Designing a minibinder against a Eurybiavirus DUF1825 protein

The target is a DUF1825 domain-containing protein from Eurybiavirus.

Target sequence: MKFFQSEVVQQELHQMQELYMDINKMGLMLSLDQKKEQLQKMMRLIEIQQTMYMRVSLSEDPEAKKLVDQVKNAAAMLGMPKEEIGPQFYDKLKENVRKMMKELPE

Starting binder: SKKDIALMFLRDILNMITSEAESSKDKKKLKKAEKKIEKLYDIVKKFESSDDPALKEKAIDFLNYIKEILKIIKKKIK

Structure prediction before any mutation:
Amino acid sequence: MKFFQSEVVQQELHQMQELYMDINKMGLMLSLDQKKEQLQKMMRLIEIQQTMYMRVSLSEDPEAKKLVDQVKNAAAMLGMPKEEIGPQFYDKLKENVRKMMKELPE
Amino acid sequence: SKKDIALMFLRDILNMITSEAESSKDKKKLKKAEKKIEKLYDIVKKFESSDDPALKEKAIDFLNYIKEILKIIKKKIK
């Protein structure tokens, strides 16, 4: 209850939702410059999500602990090692975006 | 809300699965990714029955996105 009522948590959730909507509105048929912009927004989104995951996972609030357990259980059902869910998971997501950015022509 | 955050984490999992499948030409890996994404669809489907209209709308959008990804993967397998 207290964790999800935090001003910082609410602000970060709002930021993630705005970035997510911006990325979706750009669609799939993008110019080179638009694709670079989309990937930059994706990188920013992943960074905020990594911060949010760390906040949730370190919280002593029982509801936050339940959320982490639910995410780990879902990942396990999908064949992901439980240890892969954590900061290293978001590092891999960022690396994937960086590879896509490097593959774009100048 | 807590469920909004859960949906975003589930989207992160989808993005990891599709990133690994996108670079693959191996039909075995593509079929594995397809099955994982179908299971993810079922997990997200549970959010569609929410009493919160905003959460329900986000779940429907996510389900539609998953369907489009599945179409792409199925074409690559064929």

Every structure and outcome here is computed, so each verdict reflects a predicted interface rather than a laboratory measurement.

What does p.Arg11Phe/p.Lys58Gln do to the starting binder? Arg11, in its first helix, lies against target Tyr20 and hydrogen-bonds to Asn24, while Lys58, in the third, grazes target Gln17. The mutant is predicted to improve binding greatly and becomes the current lead. Phe11 nestles among target Tyr20, Ile23, Asn24 and Leu45, and Gln58 makes a backbone hydrogen bond with Tyr20. This largely greasy patch probably prefers a hydrophobic side chain to a charged one, although either replacement could contribute.

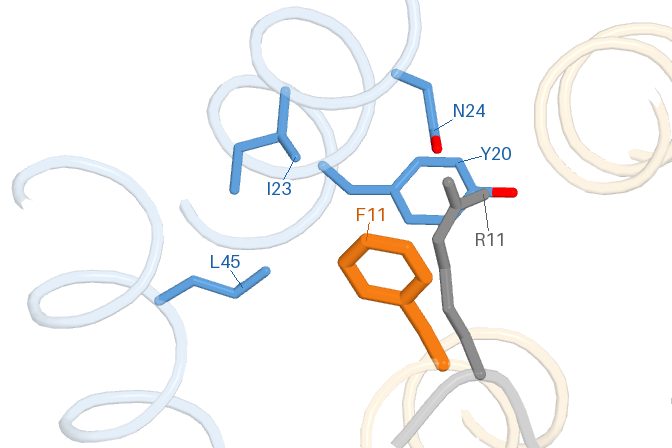
The binder's p.Arg11Phe beside target Tyr20, Ile23, Asn24 and Leu45, with the old side chain gray, the new one orange and target residues blue. Only one of the repeated predictions is pictured each time, with dashes for its possible hydrogen bonds; the description keeps to bonds found in a majority of the models.

How does the lead respond to p.Leu40Pro/p.Phe62Gln? Leu40, in the second helix, touches target Leu78, and Phe62, in the third, rests on target Tyr20. Predicted binding is severely impaired, and no reliable bound arrangement emerges. Proline may disrupt the helix, and glutamine gives up an aromatic contact, but the two effects cannot be separated.

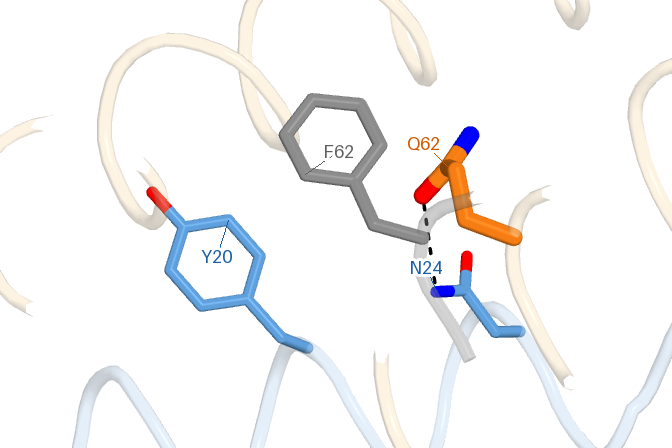
The binder's p.Phe62Gln with target Tyr20 and Asn24.

What about p.Ile17Trp/p.Glu68Tyr? The binder's Ile17 only brushes target Leu78, and its Glu68 leans on Leu28 in a target loop. This pair is predicted to impair binding sharply, leaving the binder's placement uncertain. One of the bulky rings may not fit, though there are no dependable contacts to confirm it.

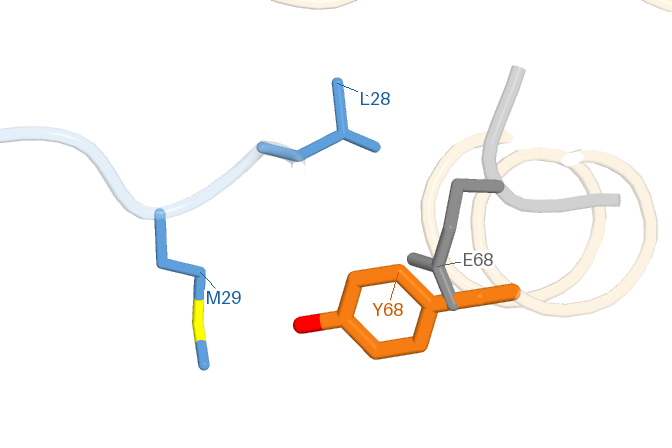
The binder's p.Glu68Tyr with target Leu28 and Met29.

Does p.Ala6Glu/p.Phe11Met change the picture? In the first helix, Ala6 hardly reaches target Leu67, while Phe11 fills the patch around target Tyr20. Predicted binding stays about the same, so the lead stands. Glu6 reaches target Gln70, and Met11 keeps only Tyr20. Methionine may be hydrophobic enough for this site, or the new contact may offset a loss.

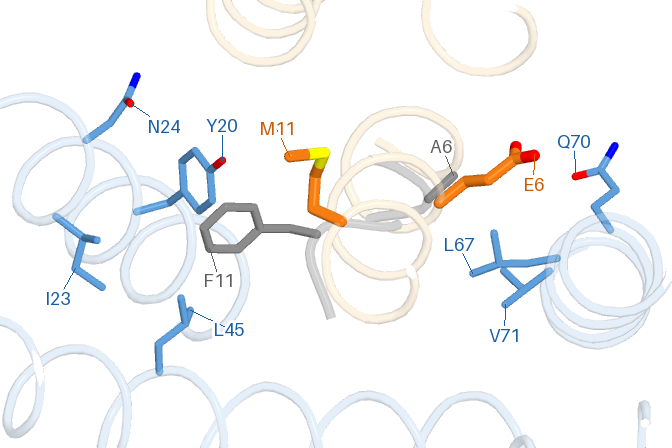
The binder's p.Phe11Met and p.Ala6Glu near target Tyr20, Ile23, Leu45, Leu67 and Gln70.

What happens with p.Ile5Leu/p.Ser19Thr? Toward opposite ends of the first helix, Ile5 sits among target Phe4, Leu13, Met52 and Leu67, and Ser19 hydrogen-bonds to target Asn96. The mutant is predicted to improve binding and takes over as the current lead. Leu5 keeps the same neighbors, while Thr19 retains the hydrogen bond and adds target Met100, which binder Glu22 now touches too. Leucine may fit its pocket more comfortably, and threonine's extra methyl may extend the nonpolar contact.

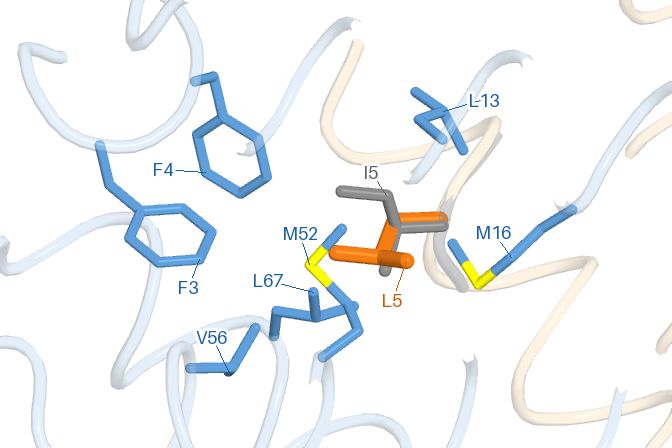
The binder's p.Ile5Leu among target Phe4, Leu13, Met16, Met52 and Leu67.

How does p.Ser1Gly/p.Lys2Ala fare? At the binder's tip, Ser1 skims target Phe4 and Leu13, while Lys2 contacts target Phe4 and Leu67 and forms a salt bridge with Glu63. There is no real change in predicted binding, and the lead is kept. Ala2 still touches target Phe4 and Glu63 but loses Leu67 and the salt bridge, which suggests that this charge pair is worth little.

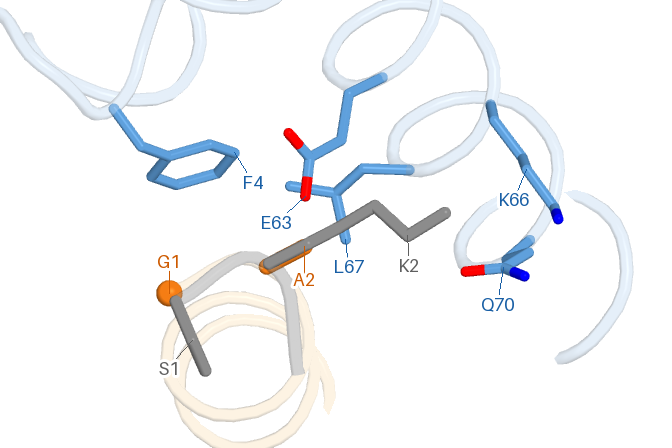
The binder's p.Lys2Ala and p.Ser1Gly near target Phe4, Glu63 and Leu67.

What comes of p.Glu20Asp/p.Gln58Lys? Binder Glu20 pairs with target Lys92 and hydrogen-bonds to Asn96, while binder Gln58 lies against target Gln17 and Tyr20. Binding is predicted to hold steady, and neither replacement is adopted. Asp20 preserves both polar interactions, and Lys58 adds a hydrogen bond to target Gln17 with no evident benefit. Since restoring lysine seems to cost nothing, the first mutant's gain probably came mainly from Phe11.

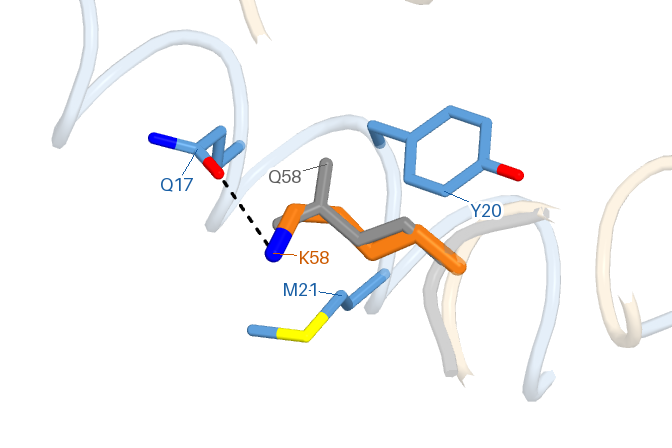
The binder's p.Gln58Lys with target Gln17, Tyr20 and Met21.

And p.Asp12Gly/p.Gln58Lys? Asp12, midway along the first helix, hydrogen-bonds to target Gln49 and Tyr90 and presses against Phe89, while binder Gln58 still meets target Gln17 and Tyr20. Predicted binding improves, making this the current lead. Gly12 makes only glancing contact with target Gln49, Phe89 and Leu93, and Lys58 again bonds to Gln17. The lysine brought no gain in the previous pairing, so glycine is the likelier cause. Burying a carboxylate among aromatic rings may cost more than its hydrogen bonds repay.

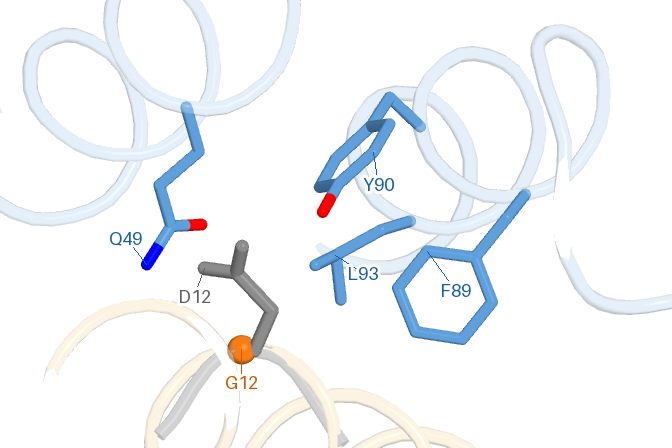
The binder's p.Asp12Gly with target Gln49, Phe89, Tyr90 and Leu93.

Where does p.Asp4Glu/p.Leu10Ala take the design? In the first helix, Asp4 contacts target Leu13 and Gln17, and Leu10 just reaches target Ala74. The pair is predicted to impair binding heavily. Glu4 hydrogen-bonds to target Gln17 and Ala10 has no stable partner, while binder Phe9 loses target Val56 and binder Thr19 loses its bond to Asn96. The contacts at the replaced positions hardly explain so large a drop, but Leu10 may support the binder's own fold.

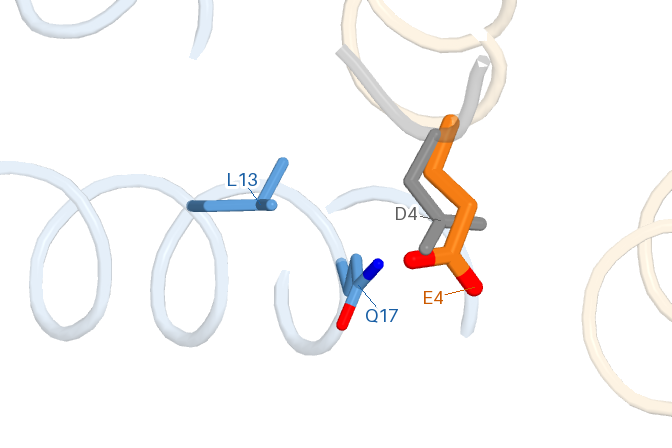
The binder's p.Asp4Glu with target Leu13 and Gln17.

Does p.Met8Ile/p.Glu22Ser make a difference? Binder Met8 lies across target Met16, Gln17 and Tyr20, with a backbone hydrogen bond involving Gln49, and binder Glu22 touches target Met100. The prediction for binding is essentially unchanged, so the lead stays. Ile8 keeps those partners, suggesting that another hydrophobic residue can serve here. Ser22 lets go of the target at no apparent cost.

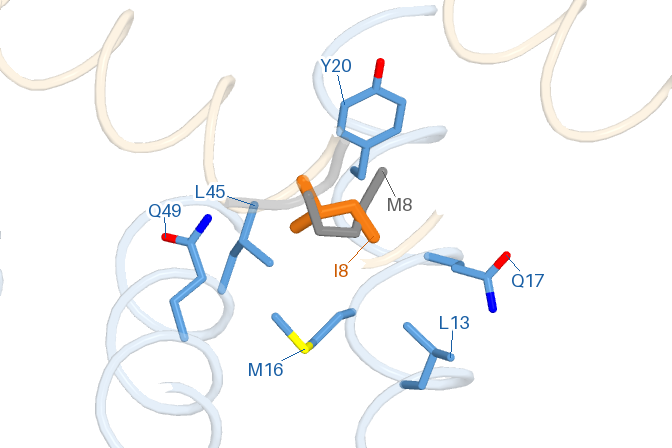
The binder's p.Met8Ile among target Met16, Gln17, Tyr20 and Gln49.

What follows from p.Glu20Ser/p.Asp61Ala? Binder Glu20 is attracted to target Lys92 but also sits near the like-charged Glu84, and Asp61, in the third helix, has a backbone hydrogen bond with target Asn24. Predicted binding remains level, and the mutant is set aside. Ser20 hydrogen-bonds to target Asn96, while Ala61 rests on target Met21 and Asn24. Losing an attraction and a repulsion together may be an even trade.

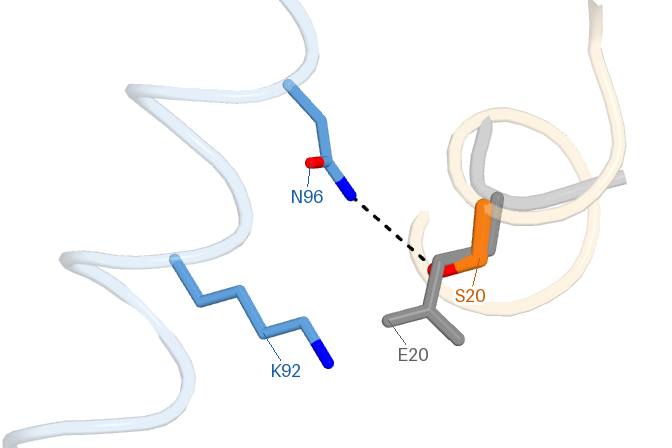
The binder's p.Glu20Ser with target Lys92 and Asn96.

How about p.Ala6Phe/p.Lys36Leu? Ala6 in the first helix and Lys36 in the second make only faint contact, with target Leu67 and Leu78 respectively. The mutant is predicted to bind about as well as the lead, which remains in place. Phe6 spreads over target Leu67, Gln70, Val71 and Ala74, and Leu36 settles against Leu78. The contacts do not explain why this extra hydrophobic surface brings no gain.

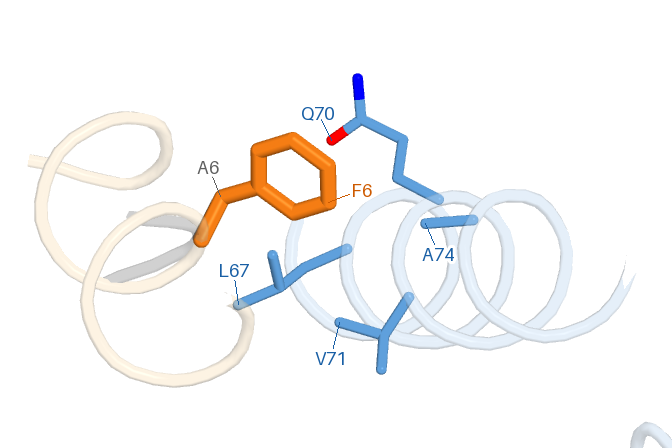
The binder's p.Ala6Phe with target Leu67, Gln70, Val71 and Ala74.

What is the effect of p.Asp4Gly/p.Lys58Arg? Binder Asp4 touches target Leu13 and Gln17, and binder Lys58 hydrogen-bonds with target Gln17 and Tyr20. Predicted binding barely moves, and the lead is retained. Arg58 reproduces lysine's contacts, as suits another long, positive side chain. Gly4 scarcely meets the target, so the aspartate appears dispensable.

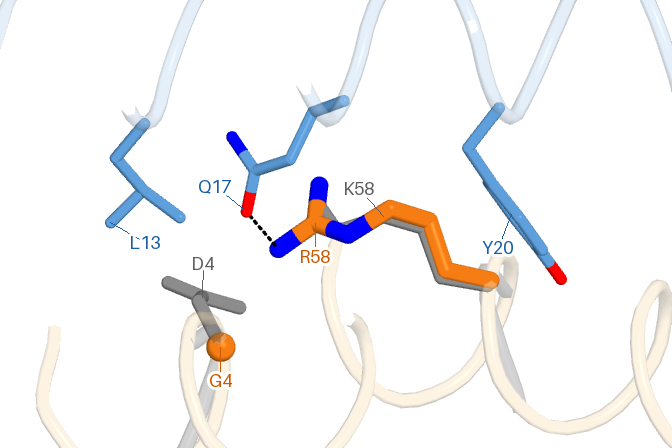
The binder's p.Lys58Arg and p.Asp4Gly near target Leu13, Gln17 and Tyr20.

What does the first helix make of p.Phe9Ser/p.Glu20Pro? Phe9 is surrounded by target Met52, Tyr53, Val56, Leu67 and Val71, and Glu20 pairs with target Lys92. A large loss of binding is predicted. Ser9 keeps only target Val71, and Pro20 has no lasting contact. Emptying a hydrophobic pocket is a plausible cause, but proline could also distort the helix, even at a position that has accepted aspartate and serine.

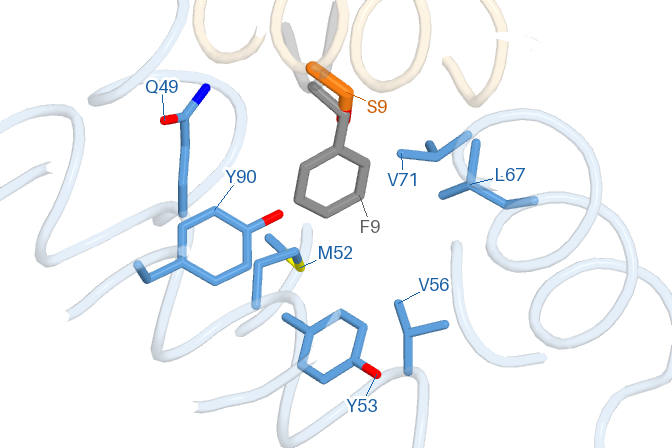
The binder's p.Phe9Ser among target Met52, Tyr53, Val56, Leu67 and Val71.

Does p.Glu68Gln/p.Lys71Asp matter? In the third helix, Glu68 rests on target Leu28, while Lys71 has no regular partner on the target. Binding is predicted to be much as before, so the lead carries on. Gln68 keeps the contact and hydrogen-bonds to the backbone of target Leu28, while Asp71 stays clear. Neither original charge seems important.

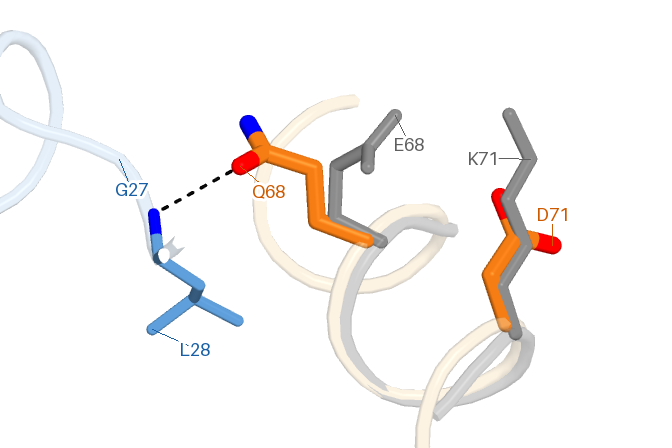
The binder's p.Glu68Gln and p.Lys71Asp near target Gly27 and Leu28.

How does p.Asp4Ile/p.Phe62Ser compare? Binder Asp4 contacts target Leu13 and Gln17, and binder Phe62 lies against target Tyr20, sharing a backbone hydrogen bond with it. The mutant is predicted to impair binding and is dropped. Ile4 touches only target Gln17, and Ser62 hydrogen-bonds to Tyr20 but no longer packs against it. Both mutants lacking Phe62 fare worse, which suggests that its ring matters, though each carries a second replacement.

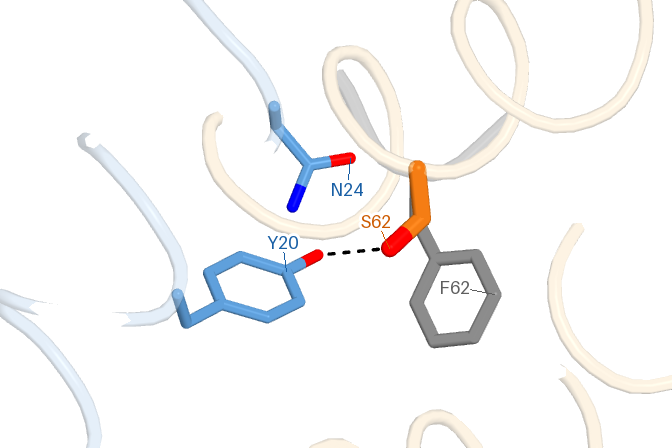
The binder's p.Phe62Ser with target Tyr20 and Asn24.

The best design overall is p.Ile5Leu/p.Arg11Phe/p.Asp12Gly/p.Ser19Thr, with position 58 back at its original lysine. Its interface is modelled with confidence, and it is predicted to bind far better than the starting binder.

Final binder: SKKDLALMFLFGILNMITTEAESSKDKKKLKKAEKKIEKLYDIVKKFESSDDPALKEKAIDFLNYIKEILKIIKKKIK

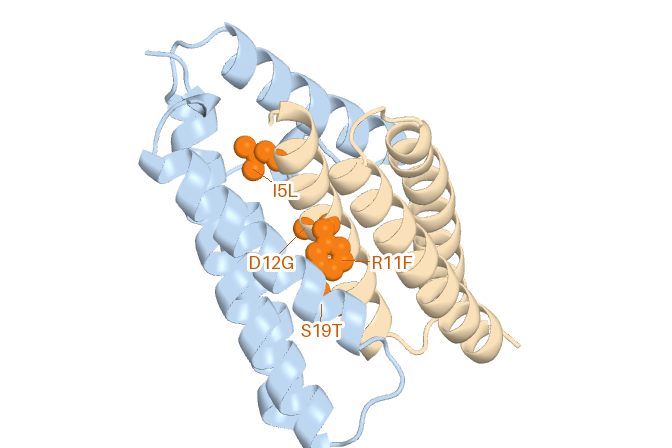
The whole final complex, with the target pale blue, the binder pale orange and the side chains that differ from the start as orange spheres.

Against this target, the predictions favor a first helix with a hydrophobic face. Binder Leu5 and Phe9 fill the region around target Phe4, Leu13, Met52, Tyr53 and Leu67, position 8 takes methionine or isoleucine, and position 11 suits phenylalanine or methionine beside target Tyr20. Glycine appears preferable to aspartate at binder position 12, near target Phe89 and Tyr90. Farther along, binder Met16 covers target Phe89 and Leu93, and Thr19 joins a hydrogen bond to Asn96 with contact to Met100. From the other helices, binder Leu40 meets target Leu78, the ring of Phe62 rests on target Tyr20, and a long polar side chain at position 58 reaches Gln17.

The predictions show little reward for extra hydrophobic bulk at binder positions 6 and 36, or for keeping the charges at 2, 20, 68 and 71. With the caveat that replacements came in pairs, they argue against prolines in the helices, bulky rings at 17 and 68, polar substitutes for Phe9 or Phe62, and trimming Leu10 or lengthening Asp4.